Biochemist: What is the target, and where does the binder sit?

Structural biologist: It is a Leptospira protein containing a response regulatory domain. The binder, a nanobody, sits on a site made mostly of loops. All structures here are computed, as is every verdict on whether a change strengthens, weakens or preserves binding.

Biochemist: The target sequence is: MKVLVLDSGATVRKIISSFFPSEDFQIVEAATAKEGLDLAFQESFDLITIGMVLPDADGFSVCKIIRGSLRDKKSSACKDSKIYLITSGDIDSNRDKAIEFGFDGIYPKPSGIEEFKAVIEKIIELAYGQENTTHVVSQDHKKIAIVDDSELNLLLLGKILKKNGFQVQAFTEGKKALEFLLSTDMEISHIFTDWVMPDFSGEEFVEAMRKQNRFDSIPIAVITGLEENEGISISKLPKNVQILHKPYSERSILEYIQKN

The starting nanobody, numbered sequentially rather than by an antibody scheme, is: QVQLVESGGGLVQAGGSLRLSCAASGFTSSILMMRWYRQAPGKEREWVAAINWDDGETYYADSVKGRFTISRDNAKNTVYLQMNSLKPEDTAVYYCNVIDDNPDDGINGYWGQGTQVTVSA

Folding the sequences together gives this model.
């Protein structure tokens, strides 16, 4: 994996570069927007980190040019690279602008060595995870969350969904699923959850999900082997929540997704 | 409040030298970088040189490398541009730019009113 580190600070560039494992990454540093752009138009980089303030320009302008919007008749070799903004600026106030200019993410410039390490490890995880899936995520490839305390059940259902072109977010705990969904901008099209789970039940999970208006439109399938008289009251289920009885089939899962 | 005072412009013959100054005052945040830009008549404003305020690292546009030297006096919050071997092409209004440690100002910073440099053939 080839990385371009663009920042005006020499110490900052050295620190950022030091957190990429040398056996997996080739690092190239640049101090100015001109240097960074010349490299991005001469060479292909899998990953680019950009500081907000550069001697000769700003990082937003650099990203926009790399995405091919501003340079004449030439596209950059890095038009589709993963590009992250590392800034001392306020993350929330700059997030929309960073997306508009073509950044894949924005992270705070940390004050300490360990915080820098954590930021770089997060960026590697995001870029490596997307590249390692070898998936080209299209508008037709919906993202589905699955929640079950059984890793075997997650594996089986996950294989069915992946086989049919869906991306899958799998959780063994309802609380972790909820925390992820509350913190992510990822668009989830469907949720499958077990009903009986230790510590945080499927009922508690569904109730928590329906307390958030932005999630009301996401269909939730409750996968259970229980009958109504064994602990599920259909009249208590929130709107847009359905039961899928075990044993399920690939056909029954796909028919549910198609109809919802 | 924030004030940038440029000085040192004037008329000079080709091959001559000038030294520009820019004194910065009224900042409540730390200065991160000071830069020089120039604008010739009928042309876009272009970057000339920059200096990082903390470590003193300097950067130059290709058109001025080897002829111009940027320097600083941190105690006075002043940046200098020593311009040697001046050419008629260097004729422009020279602007000082200061970037401070304010996240909301990070890409624009503060600008002076400019000082005229005229290089006669």
């Amino acid at each position: 994996m080839k990385v371009l580190v663009l920042d005006s600070g020499a110490t900052v560039r050295k620190i950022i570069s030091s957190f990429f494992p040398s056996e997996d990454f080739q690092i190239v540093e640049a101090a100015t927007a001109k240097e960074g752009l010349d490299l991005a138009f001469q060479e292909s980089f899998d990953l680019i980190t950009i500081g907000m303030v550069l001697p000769d320009a700003d990082g937003f302008s650099v990203c926009k040019i790399i995405r091919g919007s501003l340079r004449d008749k030439k596209s950059s070799a890095c038009k589709d690279s993963k590009i992250y903004l590392i800034t001392s600026g306020d993350i929330d106030s700059n997030r929309d602008k960073a997306i508009e200019f073509g950044f894949d993410g924005i992270y705070p410039k940390p004050s300490g060595i360990e915080e820098f390490k954590a930021v770089i490890e997060k960026i590697i995880e995001l870029a490596y995870g997307q590249e390692n899936t070898t998936h080209v995520v299209s508008q037709d490839h919906k993202k589905i969350a699955i929640v079950d305390d059984s890793e075997l059940n997650l594996l089986l259902l996950g294989k069915i969904l992946k086989k049919n072109g869906f991306q899958v977010q799998a959780f063994t705990e309802g609380k972790k699923a909820l925390e992820f969904l509350l913190s992510t901008d990822m668009e989830i099209s469907h949720i499958f959850t077990d009903w009986v789970m230790p510590d945080f039940s499927g009922e508690e999970f569904v109730e928590a999900m329906r307390k958030q208006n932005r999630f009301d439109s996401i269909p939730i399938a409750v996968i259970t082997g229980l009958e109504e008289n064994e602990g599920i009251s259909i009249s208590k289920l929130p709107k847009n929540v359905q039961i899928l009885h075990k044993p399920y089939s690939e056909r029954s899962i796909l028919e549910y997704i198609q109809k919802n | 409040q924030v004030q940038l005072v440029e000085s040192g412009g004037g008329l000079v013959q080709a091959g001559g030298s000038l030294r520009l100054s820019c004194a910065a005052s009224g900042f409540t945040s730390s200065i991160l970088m000071m830069r020089w830009y120039r604008q010739a008549p009928g042309k876009e404003r272009e970057w000339v040189a920059a200096i990082n305020w903390d470590d003193g690292e300097t950067y130059y546009a290709d058109s001025v490398k080897g002829r111009f030297t940027i320097s600083r006096d941190n105690a006075k919050n002043t940046v200098y541009l020593q311009m040697n071997s001046l050419k008629p092409e260097d004729t422009a209004v020279y602007y000082c730019n200061v970037i401070d440690d304010n996240p909301d100002d990070g890409i624009n910073g503060y600008w002076g009113q400019g000082t005229q440099v005229t290089v006669s053939a």

Is the first step, M to L at position 33, D to L at position 104 and I to R at position 107, likely to hurt the interaction?

Structural biologist: Yes, it is predicted to hurt badly. Originally, the binder's M33 lies against the target's L54 and P55, I107 touches the target's M52, D58 and F60, and D104 has no lasting partner. The variant has no reliable placement, and the three mutations cannot be judged separately.

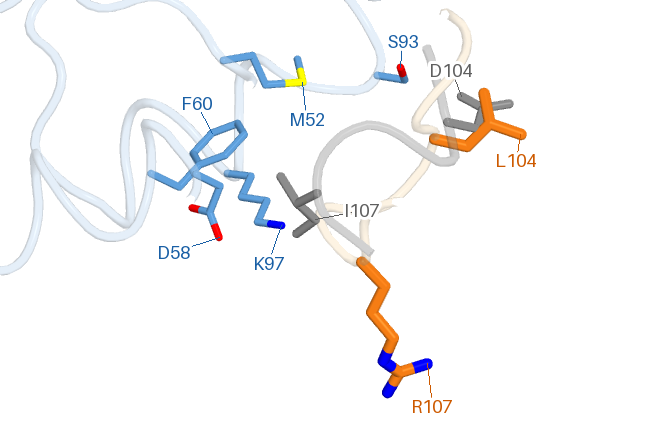
I to R at position 107 and D to L at position 104, overlaid on the earlier pose near target M52, D58 and F60, with old side chains gray, new ones orange and target residues blue. Dashes in these pictures mark polar contacts in a single prediction; only those that persist from model to model count as bonds in the text.

Biochemist: How does Y to F at position 59, in CDR2, compare with the starting design?

Structural biologist: It is predicted to bind more tightly and becomes the best design so far. Tyrosine hydrogen-bonds to the target's S8 backbone and touches A31, T32 and P55. Phenylalanine, lacking the hydroxyl, keeps only P55, and the binder's P103 leaves target G89. These losses don't explain the gain.

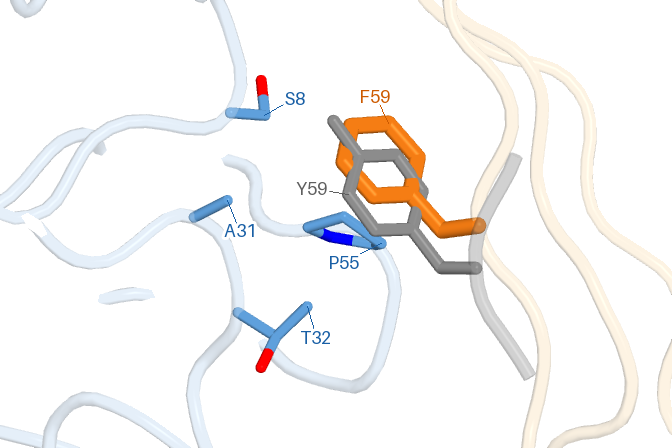
Y to F at position 59, with target S8, A31, T32 and P55.

Biochemist: Would you expect L to V at position 32, R to L at position 35 and N to L at position 52 to help?

Structural biologist: No, they should greatly hinder engagement. L32 only grazes the target's S88, but R35 and N52 hydrogen-bond to the target backbone at L54 and S8. Leucine side chains cannot make those bonds, which may be why no convincing pose emerges.

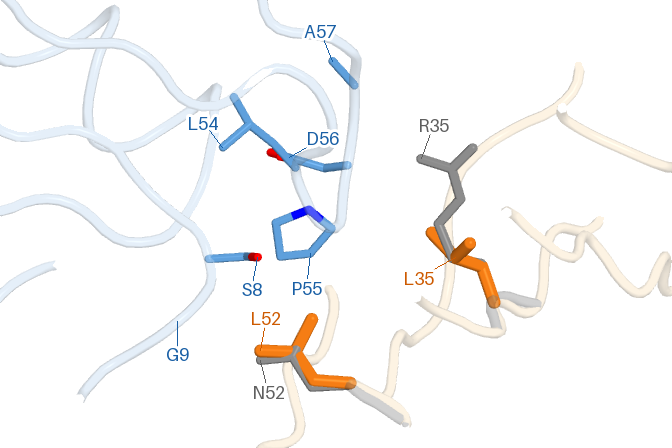
N to L at position 52 and R to L at position 35, overlaid on the earlier pose near target S8, L54 and P55.

Biochemist: Is I to P at position 107, in CDR3, likely to hurt?

Structural biologist: No, the interaction probably stays the same, and the mutation isn't kept. Proline retains the target's M52 and D58 but loses F60, while the binder's P103 regains target G89. The F60 contact seems dispensable.

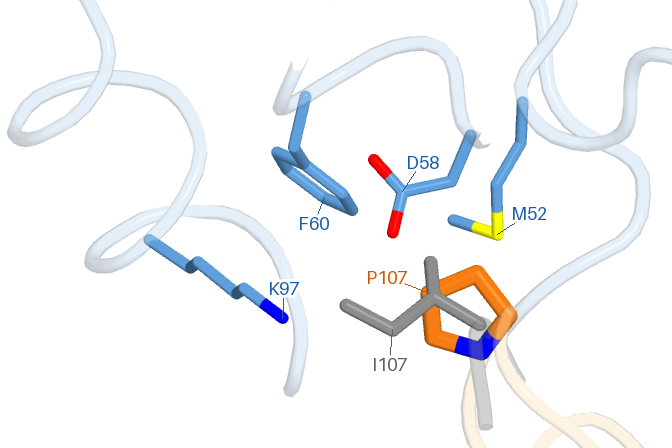
I to P at position 107, with target M52, D58 and F60.

Biochemist: Describe binding with L to A at position 32, P to E at position 103 and I to P at position 107.

Structural biologist: It is predicted to be tighter, and all three mutations carry forward. Position 103 trades contact with the target's D90 for packing against M52, V53 and S88 and a hydrogen bond to T87. A32 has no steady partner, and P107 touches only target D58. Glutamate's reach and polar tip plausibly help, though this step doesn't isolate them.

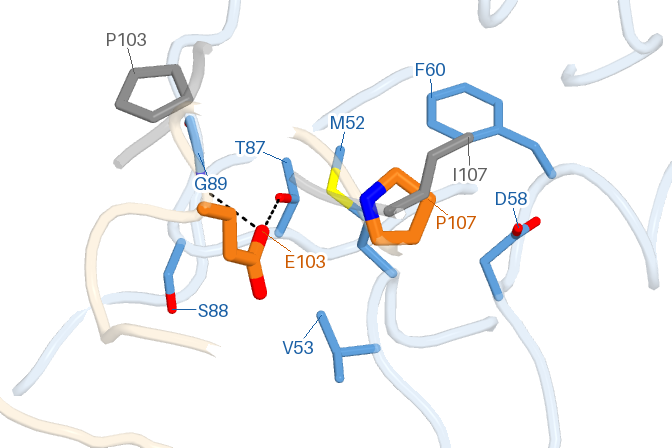
P to E at position 103 and I to P at position 107, with target M52, V53, D58 and T87.

Biochemist: Should F to T at position 59, E to W at position 103 and P to N at position 107 help engagement?

Structural biologist: No, they should hinder it severely, and the complex cannot be modelled with confidence. Threonine removes the ring resting on the target's A31 and P55, tryptophan replaces T87's partner with something much bulkier, and asparagine loosens the loop beside D58. Any of these could contribute.

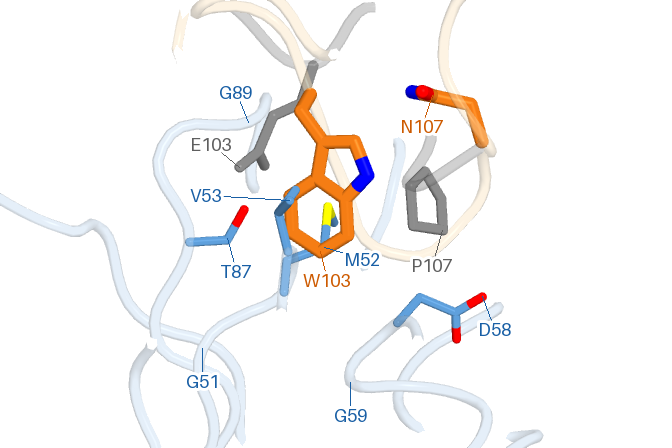
E to W at position 103 and P to N at position 107, overlaid on the earlier pose near target M52, V53, D58 and T87.

Biochemist: Is M to Y at position 33, in CDR1, likely to do harm?

Structural biologist: Yes, the predicted harm is large. Methionine nestles against the target's P55, whereas the tyrosine variant finds no dependable pose. This spot may need a slim, flexible side chain, which would also fit the earlier variant containing leucine here.

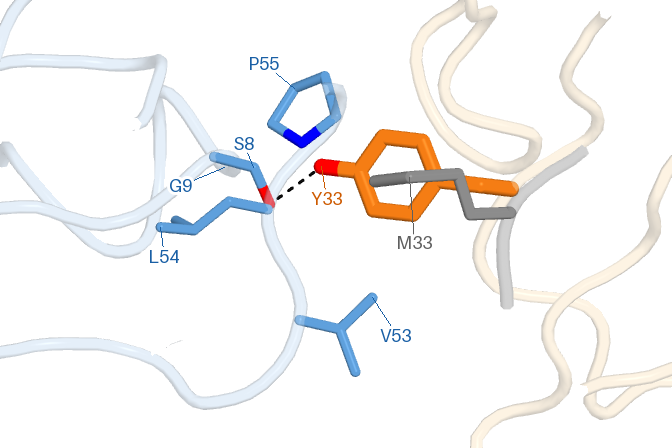
M to Y at position 33, with target V53, L54 and P55.

Biochemist: How do N to F at position 102, E to L at position 103 and N to F at position 108 compare with the best design so far?

Structural biologist: Predicted binding is weaker. Neither asparagine had a steady contact; now F102 brushes the target's S88 and G89, and F108 rests on D58 and F60. L103 keeps M52 and V53 but loses S88 and the T87 hydrogen bond. The pose shifts, breaking the binder's N52 bond to target S8 and its E57 salt bridge to target R13. The added hydrophobic contact apparently doesn't compensate.

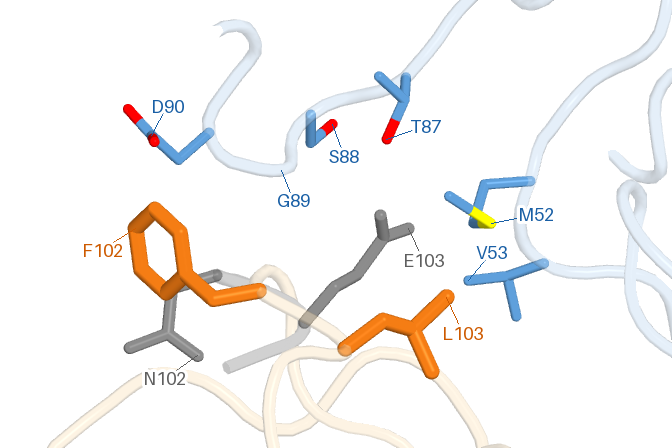
E to L at position 103 and N to F at position 102, with target M52, V53, T87 and S88.

Biochemist: Would you expect N to R at position 52, in CDR2, to help?

Structural biologist: Yes, it should, giving a new best design so far. Asparagine bonds to the target's S8 backbone. Arginine also hydrogen-bonds to S8 and lies along S8 and G9, while the binder's F59 gains contact with S8. That extra packing seems to outweigh the nearby positive charge of target K109.

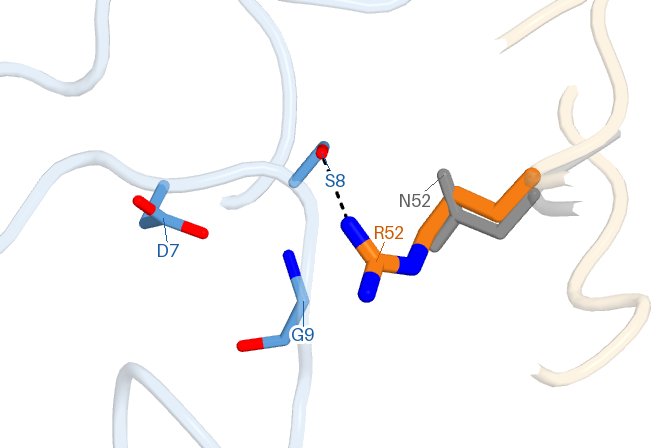
N to R at position 52, with target D7, S8 and G9.

Biochemist: Are A to V at position 50, E to V at position 103 and P to D at position 107 likely to hurt?

Structural biologist: Yes, the predicted loss is severe, with no trustworthy pose. A50 sits against the target's P55, where valine may crowd it. V103 cannot replace glutamate's bond to target T87, and D107 might repel target D58, which proline touched. Their individual effects are unresolved.

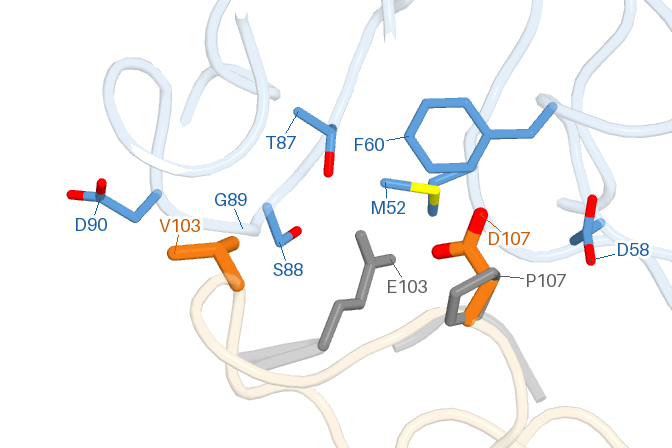
E to V at position 103 and P to D at position 107, overlaid on the earlier pose near target M52, D58 and T87.

Biochemist: Describe how S to G at position 30 affects binding.

Structural biologist: It is predicted to bind much as before, so serine stays. Neither residue at this CDR1 position makes lasting contact with the target.

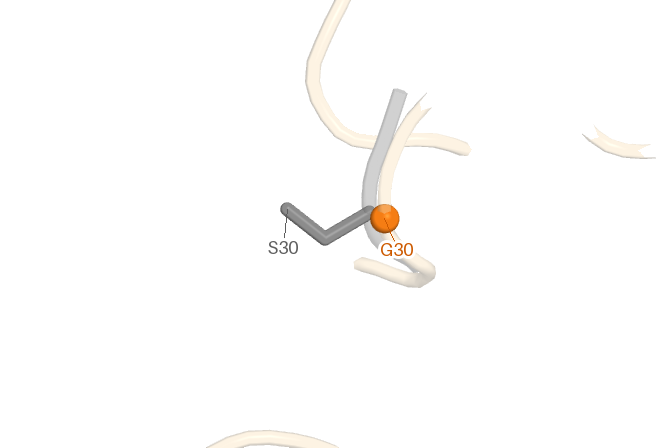
S to G at position 30, with no target residue close enough to draw.

Biochemist: Would D to E at position 101 help engagement?

Structural biologist: No, predicted engagement is about the same, so aspartate stays. Both acids merely skim the target's S88 from CDR3, and the extra length finds no new partner.

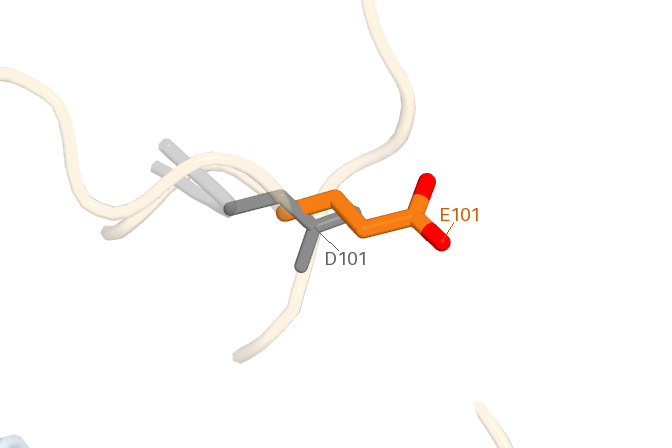
D to E at position 101, with no target residue close enough to draw.

Biochemist: Are R to E at position 52, I to L at position 99 and N to G at position 102 likely to hurt?

Structural biologist: Yes, they likely hurt greatly, leaving no credible pose. R52 holds the target's S8 and G9, I99 rests on V53, and N102 grazes G89 and D90. Glutamate might suit nearby K109, but it cannot donate arginine's hydrogen bond. The other two mutations could also matter.

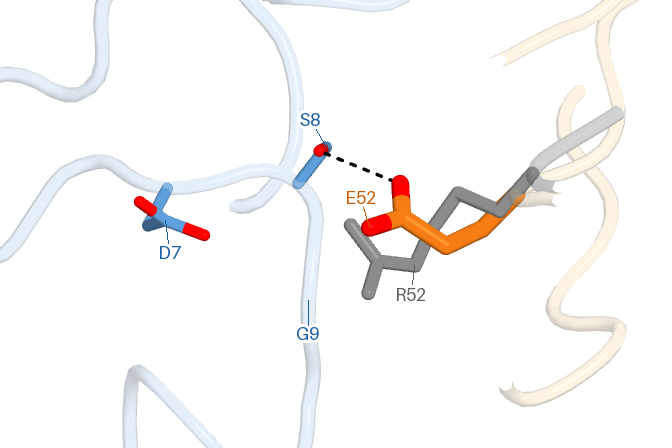
R to E at position 52, with target D7, S8 and G9.

Biochemist: How does R to G at position 52 alone compare with the best design so far?

Structural biologist: It is predicted to bind far more weakly. Glycine loses the hold on the target's S8 and G9, and the binder's M33 loses target L54. Escaping K109's like charge apparently cannot make up for that.

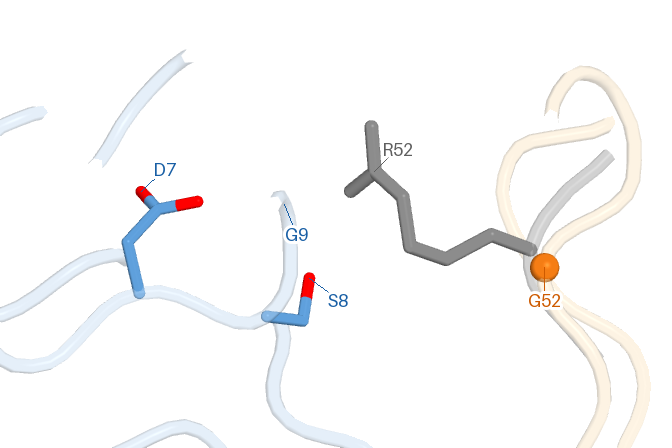
R to G at position 52, with target D7, S8 and G9.

Biochemist: Which design comes out best overall?

Structural biologist: The one carrying A32, R52, F59, E103 and P107. It is predicted to bind far better than the start, with moderate confidence in its interface. Its sequence is: QVQLVESGGGLVQAGGSLRLSCAASGFTSSIAMMRWYRQAPGKEREWVAAIRWDDGETFYADSVKGRFTISRDNAKNTVYLQMNSLKPEDTAVYYCNVIDDNEDDGPNGYWGQGTQVTVSA

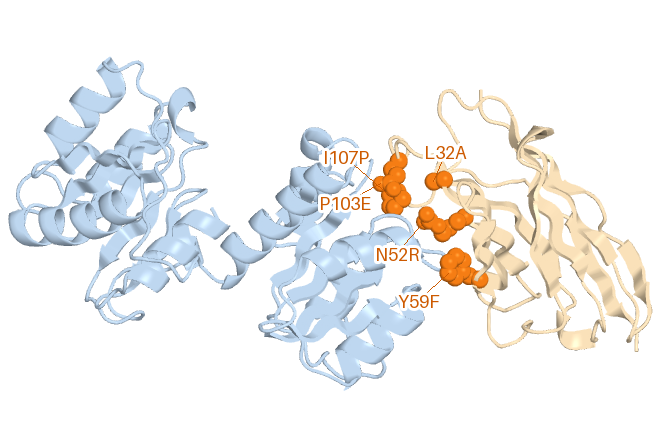
The final complex, with the target pale blue, the binder pale orange and side chains that differ from the start as orange spheres.

Biochemist: What does this target want from a binder?

Structural biologist: The predictions favor a close fit around the target's V53 to D56 loop. The binder's M33, A50, F59 and I99 supply nonpolar packing, while R35 and framework W47 hydrogen-bond to that loop's backbone, though several of these were never varied alone. They also favor a long hydrogen-bond donor at binder position 52 for target S8 and, less certainly, glutamate at 103 to reach target T87. Binder positions 30 and 101 tolerate small changes, and 107 accepts isoleucine or proline. They argue against tyrosine at 33, glycine at 52, and combinations that trade hydrogen-bonding side chains for hydrophobic ones.